Client: The target is the ribosome maturation factor RimP from Lawsonella, or possibly one domain of it: MGILETITQSKEGRMPPSSSDEATGLSTEDSVADIVAPVLSEHQAELIDVAFRREDGQRIIEICVDDDSECGPSLDTIVALSEILSQVLDAHDKGSAPYLLQVTSPGLDRPLTRVRQWLRNRGRLVTIDTTDGESLRGRIGPVRDNAVVILTVPTMKKGQRINPKRLTVHTVPFTSIALAMIEFEFSEPSDVDWEIVMDDDKLAAFVHQEGK

My starting binder is an antibody Fv, numbered sequentially along each chain: VH: QVQLTESGPGLVAPSQSLSITCTVSGFSLTSYVVHWVRQPPGKGLEWLVVIFSRGQGNYNSALKSRLSISKDNSKSQVFLKMNSLQTDDTAMYYCARGQKDPYWGQGTTLTVSS VL: DIELTQSPATLSVTPGDSVSLSCRASQSVSTKLHWYQQKSHESPRLLIKYATTLESGIPSRFSGSGSGTDFTLSINSVETEDFGMYFCQQHDEYPFTFGGGTKLEIK

Predicted starting complex, target first:
């Protein structure tokens, strides 16, 4: 039996094909992608996205990469790939406008659509919209039997502590998920919800007690 | 009690934009998704878009280039915008809540005519 | 996109007759299928949820059956208020889609 490959998400149509342009160095996101994707593959990495940005008037080429490691690319890996890609892009630069290269790993702004993303983000807050149109918010627990365990968290004011009796456990089948987005947190989690969800024994004890 | 109410301009000229509002009561837009569905006169129903609890939209691909959805959670309102209207956009427009316990508005008529 | 094919397109009956309306999906939608009734100038009225669950307030003469790709709405002893359009709708995956409808009309 295979592992879940994807969370069922909304289906989007194809964008119209753009006209084909001759690659002239680093002028388009597609031309950069064509240059860097093979190099990343040679280094056991995957190209996720190429984006052109401007910051303080400076042209930025942002290259988002991933790998199959359990925690995603390490900082050392990102630094190494950045050096490799810098050299490769310099070799293909034909005197275009100057730029800065940024190499990043996937951020929190991407939906959770793969099992590895759920595994990597245990303990983070997530908002899940189900295919039935309900929404829940909670901390990511373990992945079990084509589902993810979510400990539902009420919205709290800063400094307010969570009453454990207001927490509920949900087992959410991946097939029931229409969209799942990580919620950014400014403060490190330290409340009882984090402690329960990160500890299999505490989570199991909590589930047994709630099932009464 | 759960209610959804659509409001819009009624009559719009071709090439202009549609803006219609779904005002909801009896539930929170942070806990439920809202859909838009339309029905041309004498024809079937066509799903247009859903807005998710965090405000992301998922659009019918045939209309994606012309549709925009947003909401204001504090006002309990969902906003649908459609650009570059054509006469075949003439329809009844409905907003509806999720699928587990669906509720529909009464609909608002849009006529696109010169 | 999942296509829902309803048959027949039109069904002419006399009050008191029992009828069955068919909805066939181009791929499995498991039980994620709703049945709606729609009368002229009205919004759709939910009859059956999740293929088989009768909505509160709907007469027991309505029933739904099926799963996967083949679904049936049954009306035991049609009454005069039952004439109108009937649509199926899948909610298994986006884009959600509706059948073309079956018109139930008086013979």
């Amino acid at each position: 039996m295979g592992i879940l490959e994807t969370i069922t998400q909304s289906k989007e149509g194809r964008m119209p094909p753009s006209s084909s342009d001759e690659a002239t160095g680093l002028s388009t996101e597609d031309s950069v992608a064509d240059i860097v994707a093979p190099v990343l593959s040679e280094h056991q990495a995957e190209l996720i996205d190429v984006a052109f940005r401007r910051e303080d008037g400076q042209r930025i080429i942002e290259i988002c990469v991933d790998d199959d490691s359990e925690c995603g690319p390490s900082l050392d890996t990102i630094v190494a790939l950045s050096e490799i890609l810098s050299q490769v892009l310099d070799a293909h630069d034909k005197g275009s406008a100057p730029y800065l290269l940024q190499v990043t790993s996937p951020g929190l702004d991407r939906p959770l659509t793969r099992v590895r993303q759920w595994l990597r983000n245990r303990g983070r807050l997530v908002t899940i919209d189900t295919t039935d149109g309900e929404s829940l918010r909670g901390r990511i627990g373990p992945v079990r039997d084509n589902a993810v365990v979510i400990l539902t968290v009420p919205t709290m004011k800063k400094g307010q502590r969570i009453n454990p009796k207001r927490l509920t456990v949900h087992t959410v089948p991946f097939t029931s998920i229409a969209l799942a987005m990580i919620e950014f947190e400014f403060s490190e989690p330290s409340d009882v919800d984090w402690e329960i969800v990160m500890d299999d024994d505490k989570l199991a004890a909590f589930v047994h007690q709630e099932g009464k | 009690q759960v209610q959804l109410t659509e409001s819009g301009p009624g009559l719009v000229a071709p090439s202009q934009s549609l803006s219609i509002t779904c005002t909801v009561s009896g539930f929170s837009l942070t806990s439920y998704v809202v859909h838009w569905v339309r029905q041309p006169p004498g024809k079937g129903l066509e799903w247009l878009v859903v807005i998710f609890s965090r405000g992301q939209g998922n659009y019918n691909s045939a209309l994606k280039s012309r549709l925009s959805i947003s909401k204001d959670n504090s006002k309990s309102q969902v906003f649908l915008k459609m650009n570059s209207l054509q006469t075949d956009d003439t329809a009844m427009y409905y907003c509806a809540r999720g699928q587990k316990d669906p509720y529909w508005g009464q609909g608002t008529t849009l006529t696109v005519s010169s | 996109d999942i296509e829902l094919t309803q048959s027949p397109a039109t069904l002419s009956v006399t009050p008191g007759d029992s009828v069955s309306l068919s909805c066939r999906a181009s791929q499995s939608v498991s039980t994620k299928l709703h049945w709606y009734q729609q009368k002229s100038h009205e919004s759709p009225r939910l009859l059956i949820k999740y293929a088989t669950t009768l909505e509160s307030g709907i007469p027991s003469r309505f029933s739904g059956s099926g799963s996967g790709t083949d679904f049936t709405l049954s009306i035991n002893s049609v009454e005069t208020e039952d004439f109108g359009m009937y649509f199926c709708q899948q909610h298994d995956e986006y884009p959600f889609t509706f059948g073309g409808g079956t018109k139930l009309e008086i013979k």

Where does it sit?

Consultant: Mainly on the target's strand-loop-strand stretch from Thr127 to Ser135, which is rich in acidic residues, and on a nearby strand from Ala178 to Ile182. VH supplies most of the contacts. Every structure and binding effect here is a model's prediction, with no assay behind it.

Client: The first trial is VH S53F, in CDR-H2. Ser53 hydrogen-bonds to the target's Asp129 and Ser135. Does the substitution reduce affinity?

Consultant: Yes, the predicted loss is large. The variant has no reliable placement on the target, so I cannot describe new contacts. Giving up the hydroxyl for a bulky ring may be more than this interface can absorb.

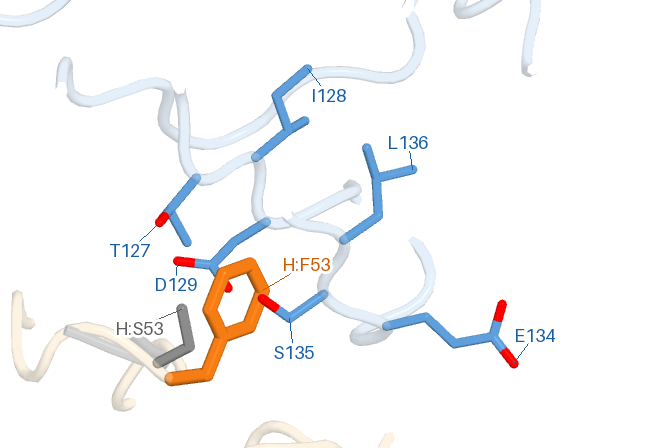
VH S53F laid onto the earlier pose near the target's Asp129 and Ser135, with the old side chain gray, the new one orange and target residues blue. Each close-up shows one of several predicted models, with close polar atoms joined by dashes; the text follows the consensus of the predictions, so the two can differ.

Client: In CDR-H1, VH Tyr32 rests against the target's Glu134. Is complex formation favoured or disfavoured by Y32R?

Consultant: Favoured, in the prediction, and this becomes the baseline. Arg32 also lies against Glu134. No salt bridge appears, but a positive charge plausibly suits this acidic stretch.

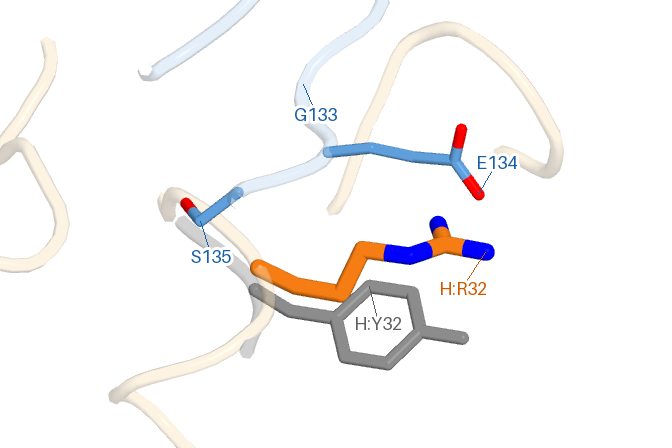
VH Y32R beside the target's Gly133, Glu134 and Ser135.

Client: With Arg32 in place, VH Ser53 still hydrogen-bonds to the target's Asp129. Suppose S53F is introduced here. What happens to binding?

Consultant: It would probably weaken sharply, and again no trustworthy pose emerges. Arg32 does not seem enough to make up for losing the serine.

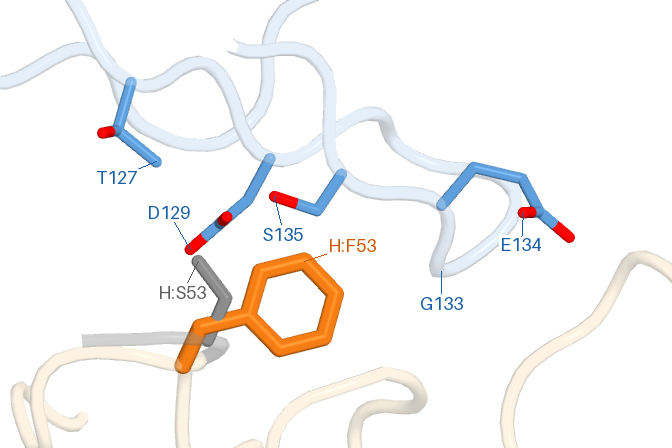
VH S53F near the target's Thr127, Asp129 and Ser135.

Client: VH Asn58, in CDR-H2, has no consistent contact with the target. Does N58K lower affinity?

Consultant: No, predicted affinity stays about the same, and so does the baseline. Lys58 finds no lasting partner either, so the added charge probably has little to act on.

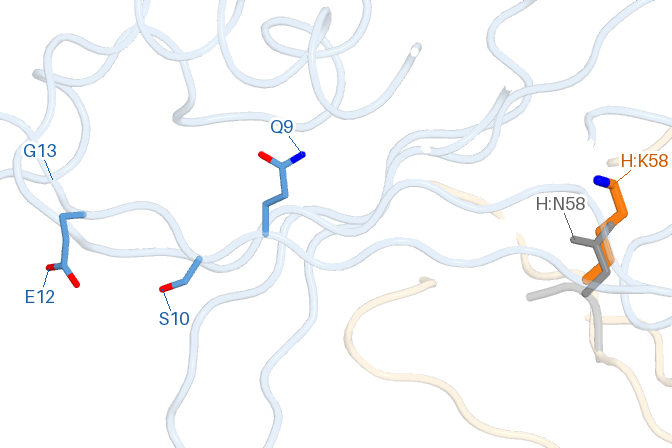
VH N58K with the target's Gln9, Ser10, Glu12 and Gly13.

Client: VH Gln56 leans on the target's Leu179. Does Q56F favour or disfavour the complex?

Consultant: Neither; predicted formation is essentially unaffected, so Gln56 stays. The ring touches Met181 as well as Leu179, a reasonable hydrophobic match, yet the extra contact brings no clear benefit.

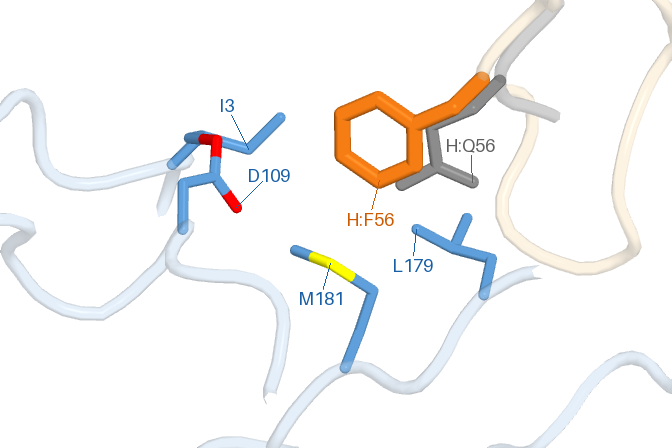
VH Q56F near the target's Leu179 and Met181.

Client: Back to VH Arg32, lying against the target's Glu134. What would R32W do to binding?

Consultant: It would probably weaken it, so we keep Arg32. Trp32 covers Gly133 as well as Glu134, but carries no charge. With arginine ahead of both tyrosine and tryptophan, I infer that charge matters more here than aromatic surface.

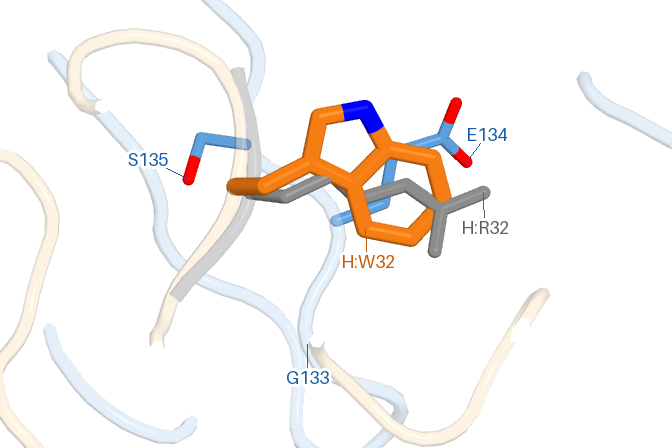
VH R32W beside the target's Gly133, Glu134 and Ser135.

Client: VH Val33 sits against the target's Asp129 and Gly133, with a main-chain hydrogen bond to Gly133. Does V33Q reduce affinity?

Consultant: No, it raises predicted affinity and joins Arg32 in the baseline. Gln33 keeps the Gly133 contacts, while its side chain hydrogen-bonds to the backbone of Thr130 and Glu134. An amide can both donate and accept hydrogen bonds, which likely lets it secure the loop in a way valine cannot.

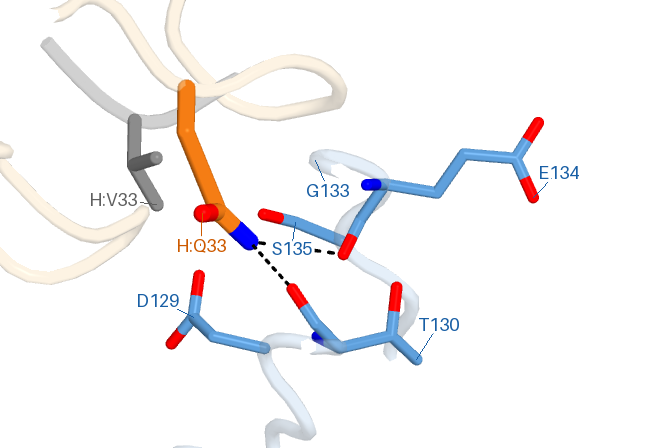
VH V33Q among the target's Asp129, Thr130, Gly133 and Glu134.

Client: Given those bonds from VH Gln33 to the target's Thr130, Gly133 and Glu134, is complex formation favoured by Q33H?

Consultant: It is strongly disfavoured in the model, which cannot settle on a pose. Histidine can hydrogen-bond too, but its rigid ring probably cannot reproduce glutamine's reach and geometry.

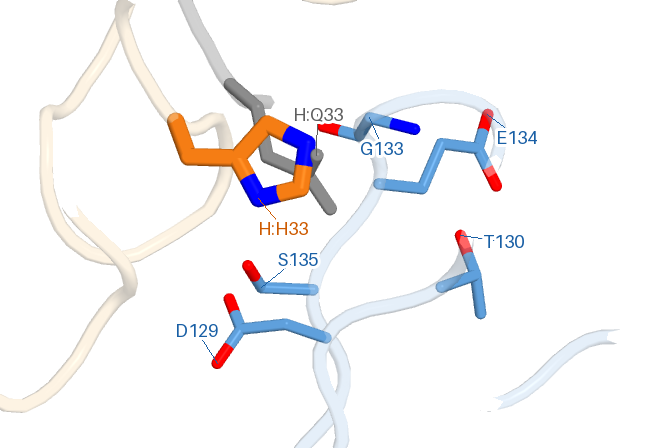
VH Q33H near the target's Thr130, Gly133 and Glu134.

Client: Suppose that same VH Gln33, bonded to the loop's backbone, is changed by Q33R instead. What happens?

Consultant: Binding would probably become much weaker, again without a dependable pose. Gln33 stays. Despite the acidic surroundings, arginine may simply be too long for a space that accepts valine and glutamine.

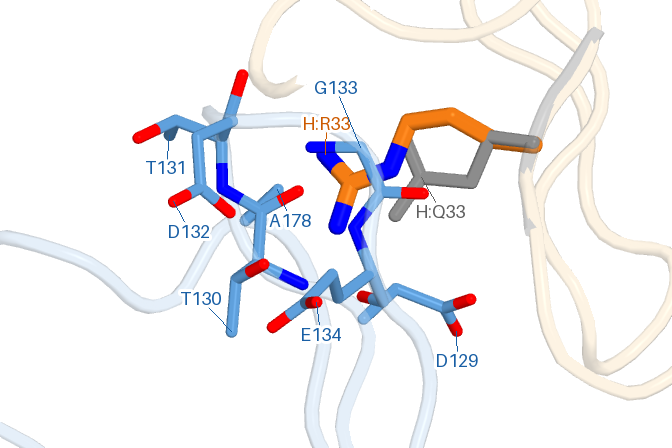
VH Q33R laid onto the earlier pose, by the target's Asp129 through Glu134 and Ala178.

Client: In CDR-H3, VH Lys100 forms a salt bridge with the target's Glu134 and a main-chain hydrogen bond with Asp132. Does K100E cost affinity?

Consultant: Yes, predicted affinity falls, and Lys100 is retained. Glu100 keeps the main-chain bond and touches Asp132 and Glu134, but now places a negative charge next to Glu134. VH Arg32 also loses its Glu134 contact and a hydrogen bond it makes in this baseline to the Gly133 backbone. Repulsion probably unsettles its neighbourhood as well.

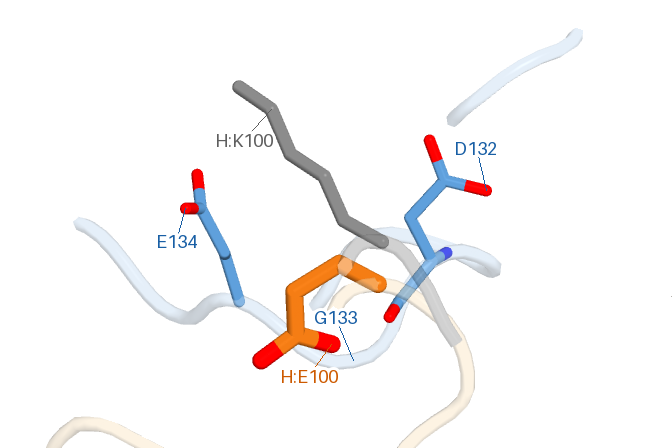
VH K100E beside the target's Asp132, Gly133 and Glu134.

Client: VH Arg54 lies against the target's Thr127 and Met181 and hydrogen-bonds to the backbone of Met181 and Ile182. Is the complex favoured or disfavoured by R54S?

Consultant: Disfavoured, by prediction, so Arg54 remains. Ser54 only grazes Asp129 and Leu179. VH Gln33 gains a hydrogen bond to Asp129, while VH Arg32 loses its bond to Gly133. Serine seems too short to reach the backbone that arginine holds.

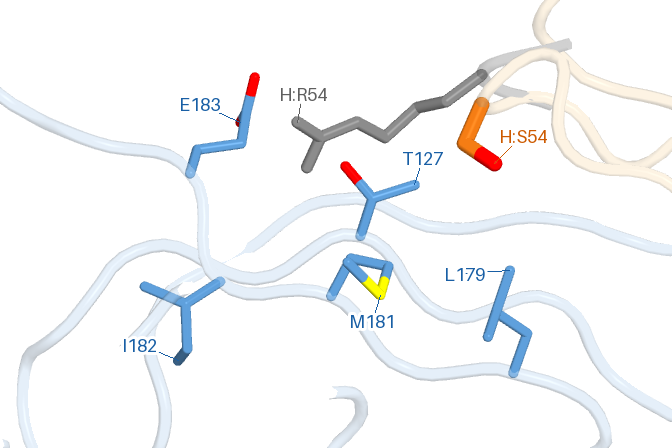
VH R54S near the target's Thr127, Met181 and Ile182.

Client: In the baseline carrying Arg32 and Gln33, VH Ser53 hydrogen-bonds to the target's Asp129. What would S53F do to binding here?

Consultant: It would likely improve it, and Phe53 enters the baseline. The ring settles against Thr127, Ser135 and Arg137, its backbone keeps a hydrogen bond to Asp129, and VH Arg54 gains one to Thr127. Only V33Q separates this from the previous S53F trial. Perhaps Gln33 anchors the loop well enough that the hydroxyl can be spared and the ring's packing pays off. A substitution's effect can depend on the residues around it.

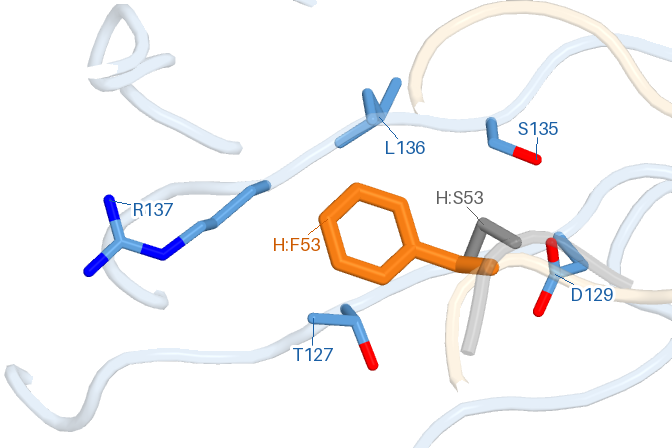
VH S53F with the target's Thr127, Asp129, Ser135 and Arg137.

Client: Alongside Phe53, VH Gln33 still bonds to the backbone of the target's Thr130, Gly133 and Glu134. Does Q33H reduce affinity in this setting?

Consultant: Yes, the predicted drop is again large, with no convincing pose, so Gln33 stays. Phe53 does not rescue histidine, which fits the idea that glutamine's particular geometry matters.

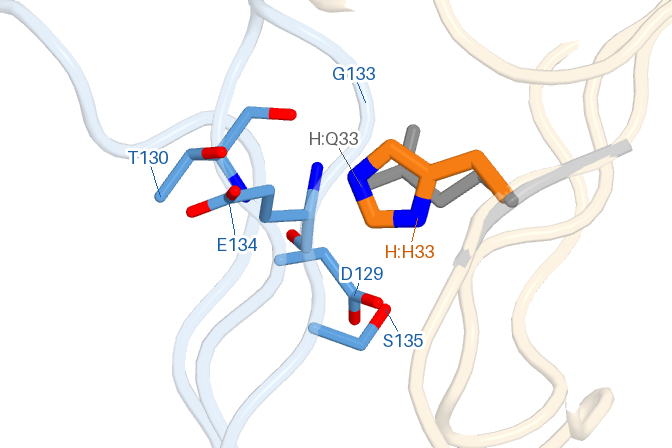
VH Q33H laid onto the earlier pose near the target's Thr130, Gly133 and Glu134.

Client: VL Tyr94, in CDR-L3, rests on the target's Ala178. Does Y94W favour complex formation?

Consultant: No, it is predicted to disfavour it, and we keep Tyr94. Trp94 only brushes Ala178. VH Lys100 gains contact with Asp132, but VH Arg32 loses its hydrogen bond to Gly133. The larger ring may fit less well and shift the pose.

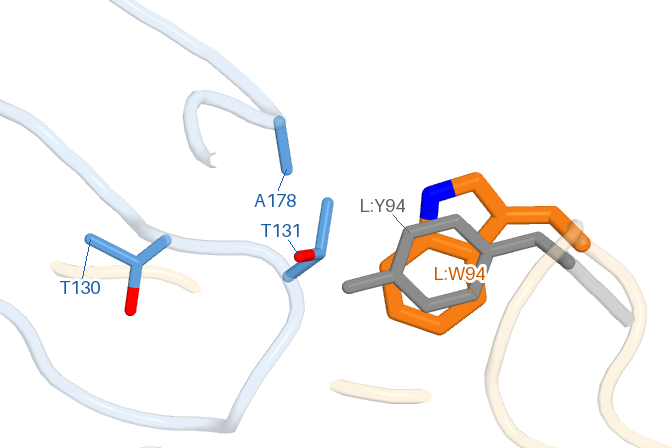
VL Y94W near the target's Thr130, Thr131 and Ala178.

Client: Which design comes out best overall?

Consultant: The one carrying VH Y32R, V33Q and S53F. It is predicted to bind far better than the start, although confidence in its modelled interface is only moderate.

Its sequences are: VH: QVQLTESGPGLVAPSQSLSITCTVSGFSLTSRQVHWVRQPPGKGLEWLVVIFFRGQGNYNSALKSRLSISKDNSKSQVFLKMNSLQTDDTAMYYCARGQKDPYWGQGTTLTVSS VL: DIELTQSPATLSVTPGDSVSLSCRASQSVSTKLHWYQQKSHESPRLLIKYATTLESGIPSRFSGSGSGTDFTLSINSVETEDFGMYFCQQHDEYPFTFGGGTKLEIK

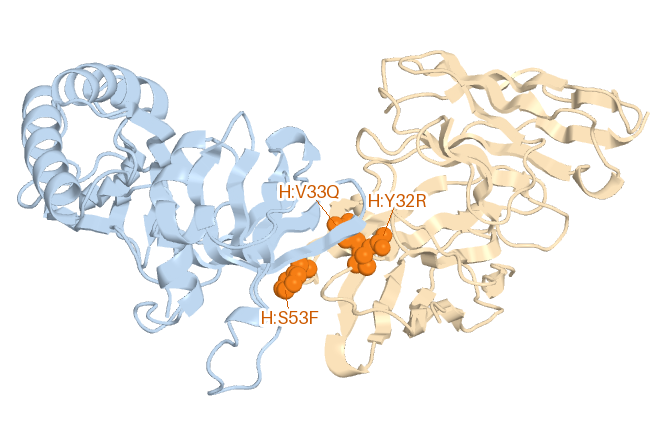
The whole final complex, with the target pale blue, the binder pale orange and the side chains that differ from the start as orange spheres.

Client: So what does this target want from a binder?

Consultant: The predictions favour a grip on the target's backbone, backed by well-placed positive charge. VH Ser31, Gln33, Gln99 and Lys100 make main-chain bonds along the target's Asp132 to Ser135, and VH position 33 does best with glutamine, whose amide also binds the backbone. Arginine at VH 32 and lysine at VH 100 suit the target's Glu134, while the long VH Arg54 reaches the backbone of Met181 and Ile182.

Aromatic rings supply the packing: VH Phe53 against the target's Thr127, Ser135 and Arg137, VL Tyr94 against Ala178, and the untested VH Phe52 against Asp129, Ala178 and Leu179. The substitutions tried at VH 56 and 58 make little difference.

The predictions argue against histidine or arginine at VH 33, a negative charge at VH 100, a short side chain at VH 54, and tryptophan at VH 32 or VL 94. They favour phenylalanine at VH 53 only once Gln33 is in place.